A binder for this HTH cro/C1-type domain-containing protein faces a surface of mixed chemistry. Greasy leucines and flat tyrosine rings lie among hydroxyls and exposed backbone groups. Covering the former is generally favorable, but burying the latter strips away their water, and the binder has to supply hydrogen bonds in its place.

The target sequence: MLVEIMKTNIKQYRKELKMTQEELAEAVDVTRQTIIALEQGRYNPSLTLAYRVTKALKRRYIEDVFSLEEID

The starting nanobody: EVQLVESGGRLVRTGGSLRLSCAASGRSLSNFDVGWFRQAPGKEREVVAAILLSIGITWHADFVKGRFTISRDNAKNTVYLQMNSLKPEDTAVYYCAANEIIGEGGAIYYWGQGTQVTVSS

Structure prediction before any mutation:
């Protein structure tokens, strides 16, 4: 019923900046594997990580990059 | 386990003020990121404000900046959302959330049951 998974636009915004997964990982101090998992929707980021990723992608709003989907 | 209970939601007129509370039990929130989210009918749940303890930042979404303020009282294990200059578009169920960090920037989210805020014209 209620949401546990964050849908993301990380890949879209990362590619608009011509940024590699490794570059994003370094900017937010996680592994590249963590960035890959985030882009695939397989990882629930803390609010802190979500904030840092949003800023690294030059976006103002967390909700532009991450959204919560209901799971039925 | 941590349990979160929101309170304070009610009907208010446009321009009014309201303070929401989120009382935590079971575990202390002192080491958790905490936040307020809202969900209007037919819309996805969106983050409103957060206290990001690990990096010492308090964050507010742009659509509430200047009107809403998140805060917390560690002694009472409670998180607050002060809402001023309310608009009809602020009508939603408001949820409190806490993050338990599980490594590599991941977290388990604990959610309250929500409290209804309705802003009339």
């Amino acid at each position: 019923m209620l949401v546990e998974i964050m849908k993301t636009n990380i890949k879209q915004y990362r590619k608009e900046l011509k940024m590699t997964q490794e570059e994003l990982a370094e900017a937010v101090d996680v592994t590249r594997q963590t960035i890959i998992a985030l882009e695939q929707g397989r990882y629930n980021p803390s609010l802190t990580l979500a904030y840092r990723v949003t800023k690294a992608l030059k976006r103002r709003y967390i909700e532009d990059v991450f959204s919560l989907e209901e799971i039925d | 386990e941590v349990q979160l209970v929101e309170s304070g939601g009610r009907l208010v007129r446009t321009g009014g003020s309201l303070r929401l509370s989120c009382a935590a039990s079971g575990r202390s929130l002192s080491n958790f990121d905490v936040g307020w989210f809202r969900q209007a009918p037919g819309k996805e749940r969106e983050v409103v404000a957060a206290i990001l303890l690990s990096i010492g930042i308090t964050w507010h979404a742009d659509f509430v900046k200047g009107r809403f303020t998140i805060s917390r009282d560690n002694a009472k294990n409670t998180v607050y959302l002060q809402m001023n200059s309310l608009k009809p578009e602020d009508t939603a169920v408001y949820y409190c959330a806490a993050n338990e960090i599980i490594g590599e920037g991941g977290a388990i989210y604990y959610w309250g049951q929500g409290t209804q805020v309705t802003v009339s014209s």

All structures and binding effects here are computed rather than measured, so they may be mistaken. Residues are numbered sequentially along each chain, not by an antibody scheme. Each round mutates the template, meaning the best design so far, and is compared with it.

Round 1 pairs D33W in the binder's CDR1 with G106N in CDR3, and ranks far lower. In the template, D33 rests against target L47 and hydrogen-bonds to both the backbone and side chain of T48, while the backbone of binder G106 bonds to target Y43. Tryptophan cannot accept hydrogen bonds as aspartate does, a plausible cost, but the variant has no reliable pose and either mutation could be responsible.

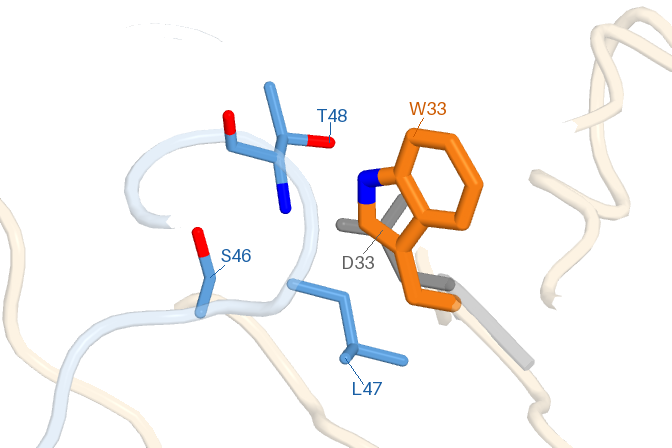
D33W overlaid on the template's pose, with the old side chain gray, the new one orange, and target S46, L47 and T48 blue. In every panel, a dashed line is a polar contact in that particular model; some don't hold up in repeat predictions, and the text doesn't count them.

Round 2 tries D33N with I55T in CDR2. It too ranks far lower, with no dependable placement. Asparagine keeps aspartate's shape without its charge, and threonine shrinks the greasy side chain lying on target T48 and Y51. Either loss could matter.

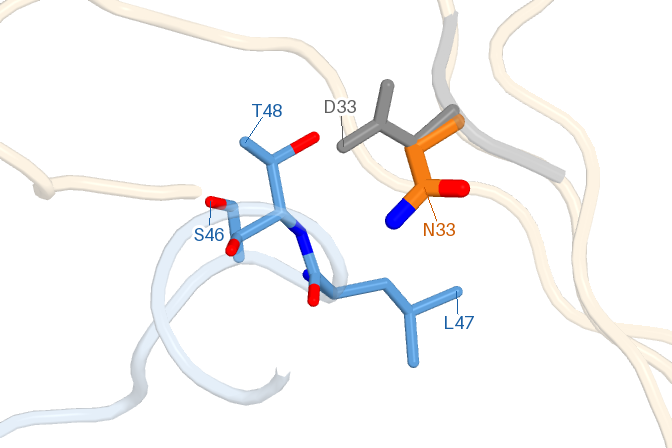
D33N on the template's pose, beside target S46, L47 and T48.

G35Y and L52W come together in round 3 and fall far below the template. Binder G35, in CDR1, only grazes target L47, whereas L52, in CDR2, nestles against target L47, T48 and Y51. The new rings may crowd this patch, though their positions are uncertain.

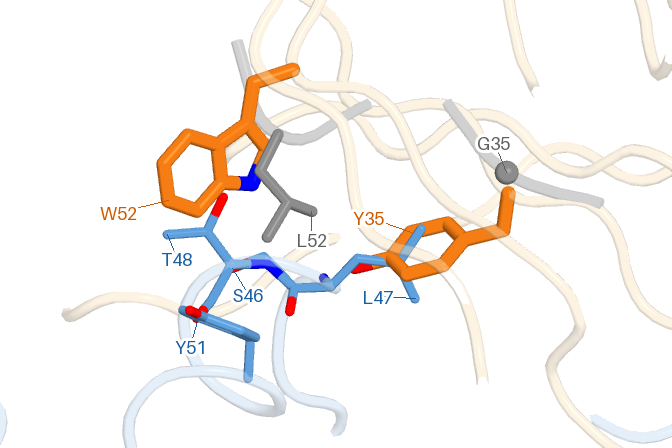
L52W and G35Y on the template's pose, with target S46, L47, T48 and Y51.

In round 4, A50W in CDR2 ranks lower. The alanine just brushes target L47, and the tryptophan variant finds no convincing fit. A light contact does not necessarily mean there is room for a large ring.

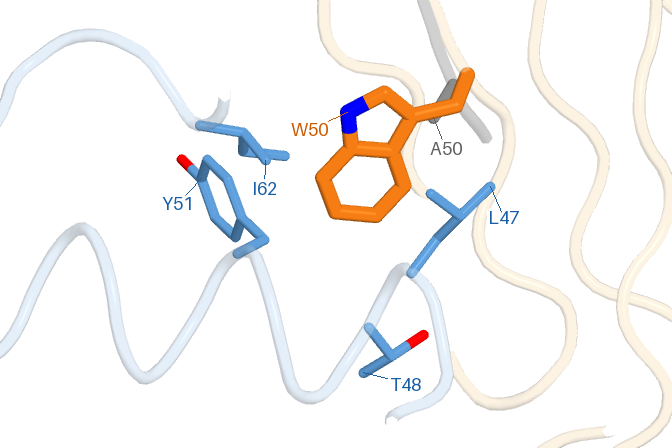
A50W near target L47, T48, Y51 and I62.

Round 5 makes D33S alone, and the design ranks far lower. This isolates position 33. The new contacts are uncertain, but a short, neutral serine probably cannot replace a carboxylate that engages both the backbone and hydroxyl of target T48.

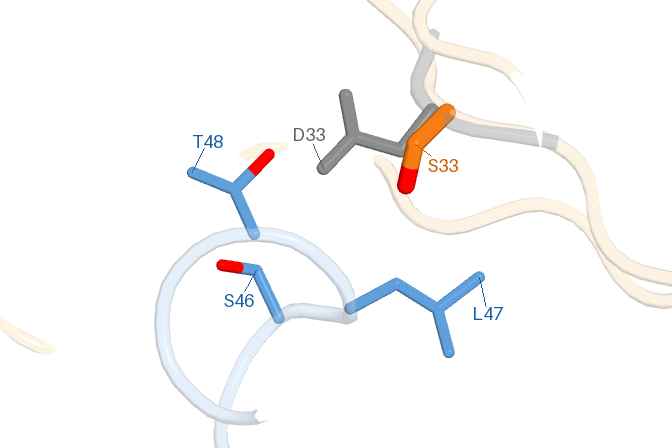
D33S on the template's pose, next to target S46, L47 and T48.

The pair I55P and A107I ranks lower in round 6, without a clear pose. Binder I55 covers target T48 and Y51, while A107 in CDR3 sits on target S46 and bonds backbone to backbone with N44. Proline might distort CDR2, or the branched isoleucine might push those backbones apart.

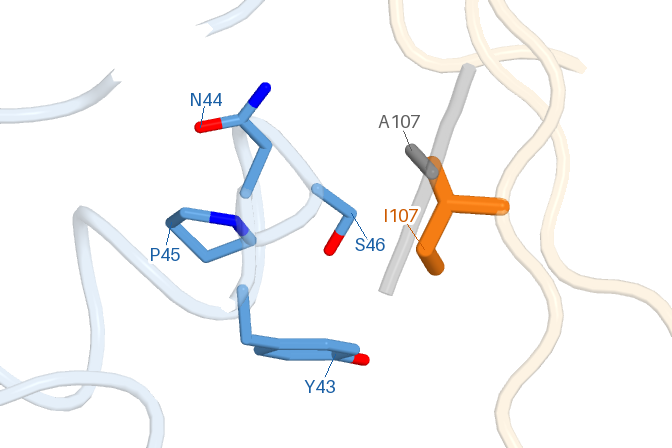
A107I beside target Y43, N44, P45 and S46.

Round 7 combines D33S with S54T in CDR2 and lands far lower. Both original residues hydrogen-bond to target T48, and the variant cannot be placed reliably. D33S alone is already costly, so we learn only that S54T does not rescue it.

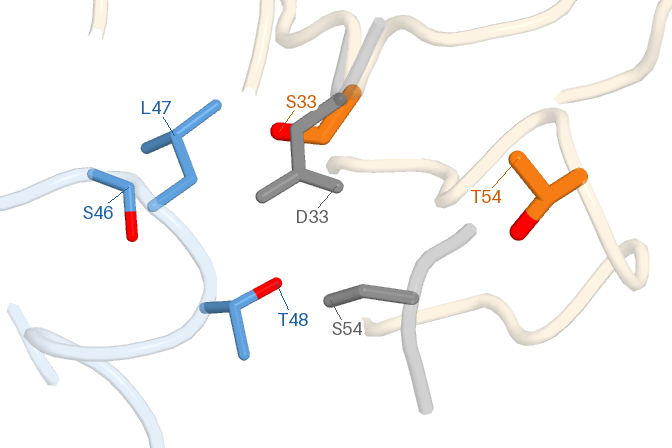
D33S and S54T on the template's pose, around target S46, L47 and T48.

With D33E and Y109H, round 8 also ranks far lower. Glutamate keeps the charge but may overreach target T48, and histidine may fall short of the target P45 backbone, to which Y109 of CDR3 hydrogen-bonds. No trustworthy pose emerges to tell these ideas apart.

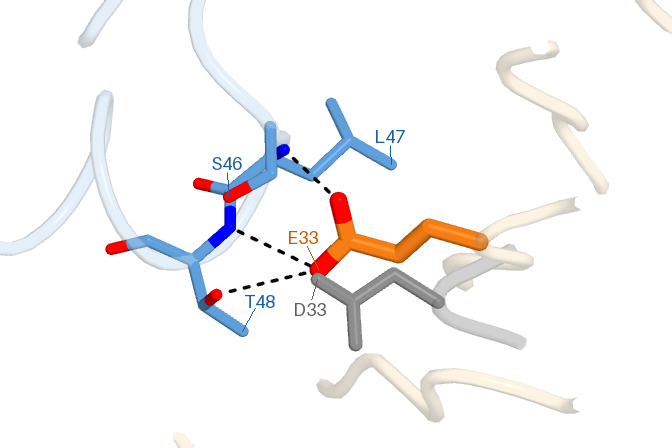
D33E with target S46, L47 and T48.

Round 9 brings D33T and Y109F, and again the ranking drops steeply. Threonine lacks the carboxylate facing target T48, and phenylalanine lacks the hydroxyl that likely reaches target P45. The pose is unresolved, and since Y109 changes alongside D33, its own importance stays open.

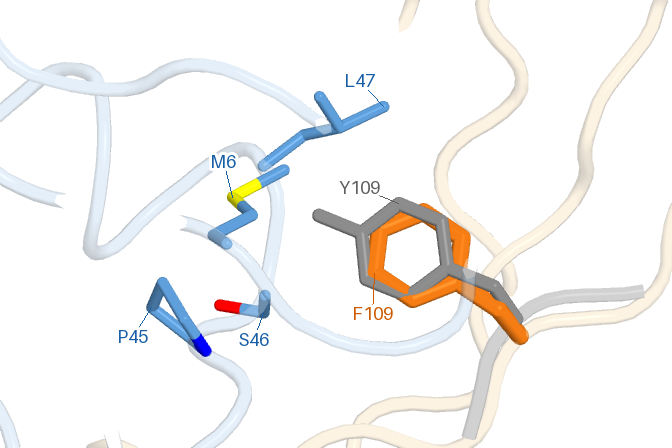
Y109F on the template's pose, among target M6, P45, S46 and L47.

In round 10, L52W with N99Y ranks far lower. Binder L52 lies against target L47, T48 and Y51, and N99 in CDR3 touches neighboring S46. Extra bulk in already occupied space is a reasonable suspect, although no firm structure supports it.

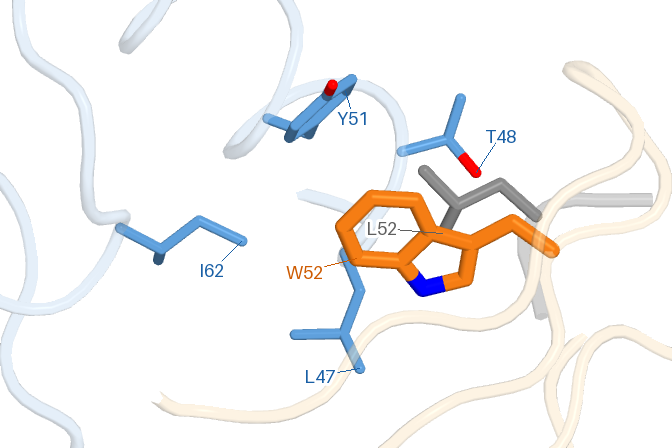
L52W near target L47, T48, Y51 and I62.

Round 11 introduces G56D in CDR2 and ranks about level with the template. Neither glycine nor aspartate keeps a steady contact with the target, which may explain the indifference. The mutation is not kept.

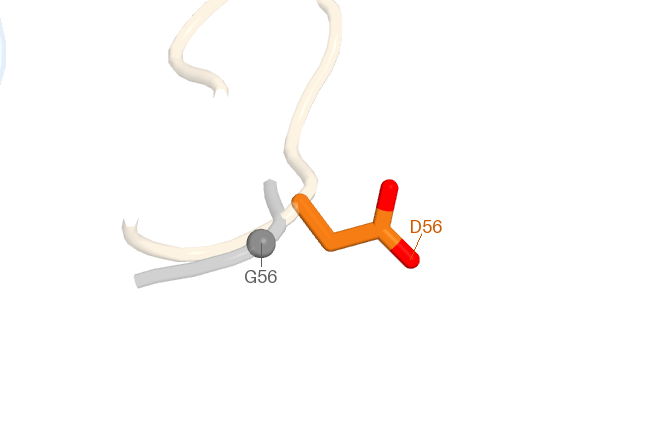
G56D, with no target residue close enough to draw.

L52S, alone in round 12, ranks lower and leaves the pose in doubt. A small polar serine presumably cannot cover target L47 and Y51 as leucine does. Together with the tryptophan variants, this suggests a place for a medium-sized hydrophobic side chain.

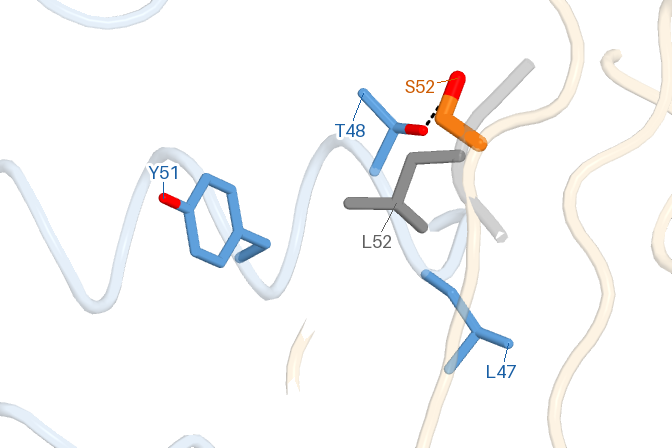
L52S facing target L47, T48 and Y51.

Round 13 changes CDR3 with E104D and G106L, and ranks far higher. Previously, binder E104 touches target V30 and bonds to the T31 backbone, while the backbones of binder G103, E104 and G106 bond to target Y43. The shorter D104 keeps the V30 and T31 contacts, settles against T31, and adds hydrogen bonds to the hydroxyls of target T31 and T34. L106 lays a greasy side chain across target T34, L38 and Y43, where glycine has none to offer.

The backbone bonds to target Y43 disappear, as does a bond from binder D62 to target Y61. Meanwhile binder I102 meets target Y43, binder Y110 meets target M1, and binder Y109 gains a bond to the target L47 backbone. Better hydrophobic cover and well-paired hydroxyls probably outweigh the losses, though neither mutation can claim the credit alone. Both enter the template.

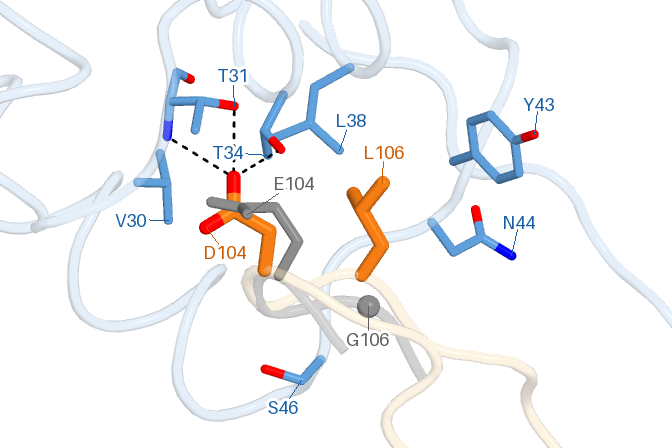
E104D and G106L with target V30, T31, T34, L38, Y43, N44 and S46.

D104E and I108E follow in round 14, ranking lower than the new template. Glutamate makes the same contacts with target V30, T31 and T34, and binder position 108 loses only a glancing touch on target M1. The contacts do not explain this drop.

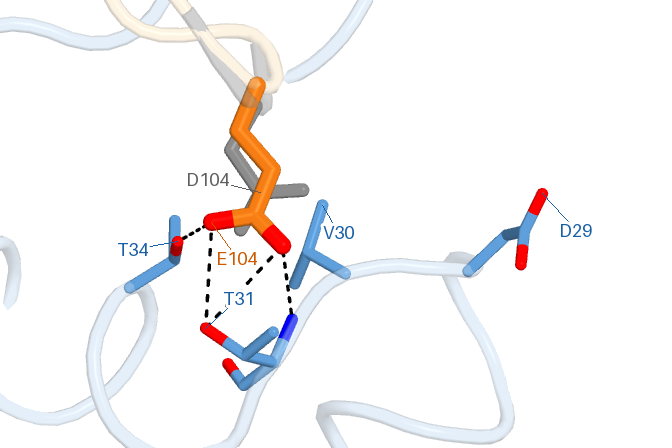
D104E beside target D29, V30, T31 and T34.

In round 15, G105I sends the design far lower. The backbone of this CDR3 glycine hydrogen-bonds to both the backbone and side chain of target S46. Isoleucine gives that up to lean on target V30 and T34. Binder D104 loses its packing on target V30, binder I102 leaves target Y43, and binder D62 swaps a salt bridge with target R60 for a bond to Y61. Glycine's small size and flexibility seem to let the loop approach S46, and new greasy contact does not compensate.

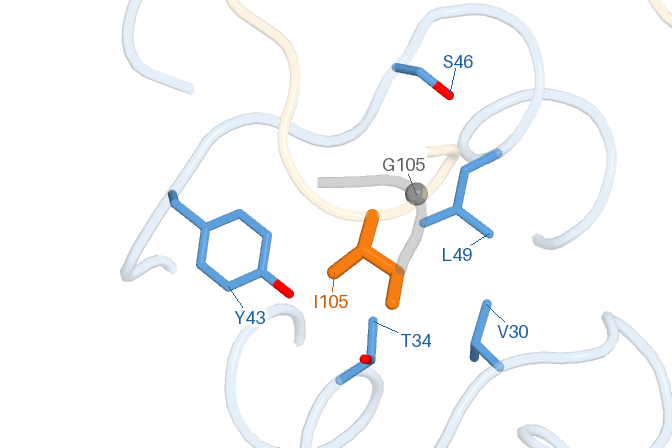
G105I among target V30, T34, Y43, S46 and L49.

Round 16 makes W59Y in CDR2, which ranks higher. Tryptophan lies against target Y51 and I62. Tyrosine preserves those contacts, also touches target Y61, and hydrogen-bonds to the I62 backbone and to E63. A ring tipped with a hydroxyl appears to suit this border between greasy and polar surface.

The framework contacts shift too. Binder D62 trades its salt bridge with target R60 for bonds to Y61 and E63, and binder V47 leaves target I62. A close approach of like charges between binder E46 and target E63 disappears, while another arises between binder E44 and target E69. W59Y is carried forward.

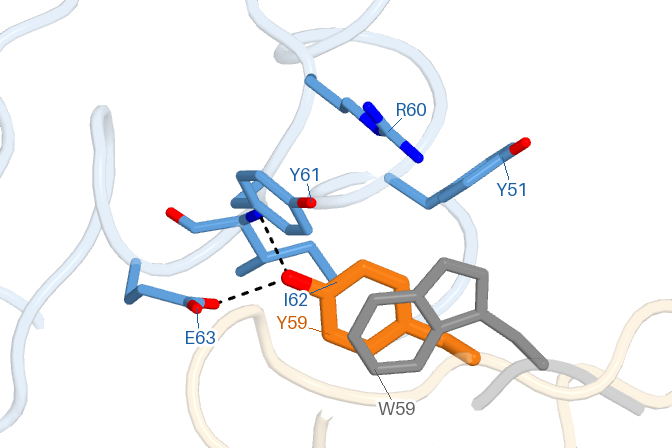
W59Y with target Y51, R60, Y61, I62 and E63.

N99R ranks far lower in round 17. The compact asparagine sits against target S46, where a long, charged arginine may find neither room nor a partner. Crowding would also fit the earlier N99Y variant, but neither has a reliable pose.

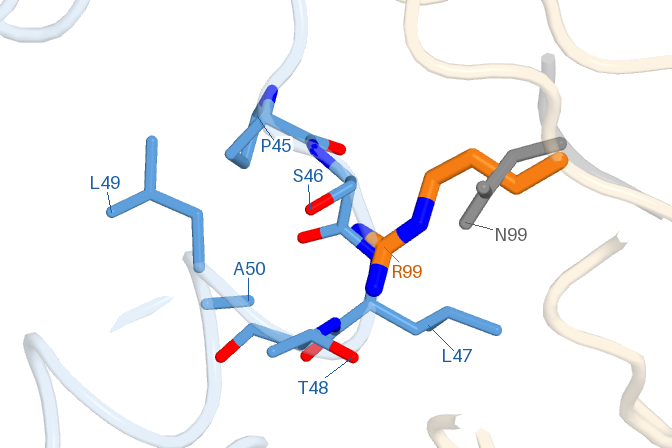
N99R on the template's pose, along target P45 to A50.

The best design overall carries W59Y, E104D and G106L. It ranks far higher than the start, and its interface is predicted with moderate confidence.

Its sequence: EVQLVESGGRLVRTGGSLRLSCAASGRSLSNFDVGWFRQAPGKEREVVAAILLSIGITYHADFVKGRFTISRDNAKNTVYLQMNSLKPEDTAVYYCAANEIIGDGLAIYYWGQGTQVTVSS

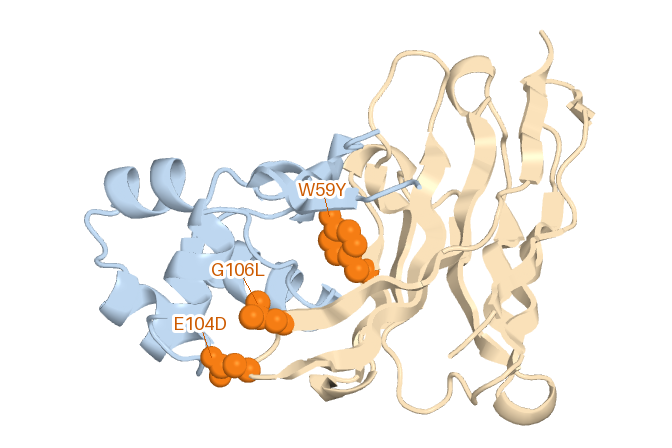
The final complex, with the target pale blue, the binder pale orange, and the side chains of W59Y, E104D and G106L as orange spheres.

The predictions favor a close polar fit around target N44 to T48. That means aspartate at binder position 33 to meet T48, glycine at 105 to bring the backbone against S46, and probably compact residues at 99 and 107. Beside this, they favor a medium hydrophobic side chain at binder 52, covering target L47 and Y51 with help from the nearby isoleucines.

On the flanks, the models prefer packing combined with hydrogen bonds: binder D104 and L106 together against target T31, T34, L38 and Y43, and tyrosine at binder 59 against target Y51, I62 and E63. They argue against replacing D33 or G105, making L52 small and polar, or forcing large side chains into the space around target S46 and L47.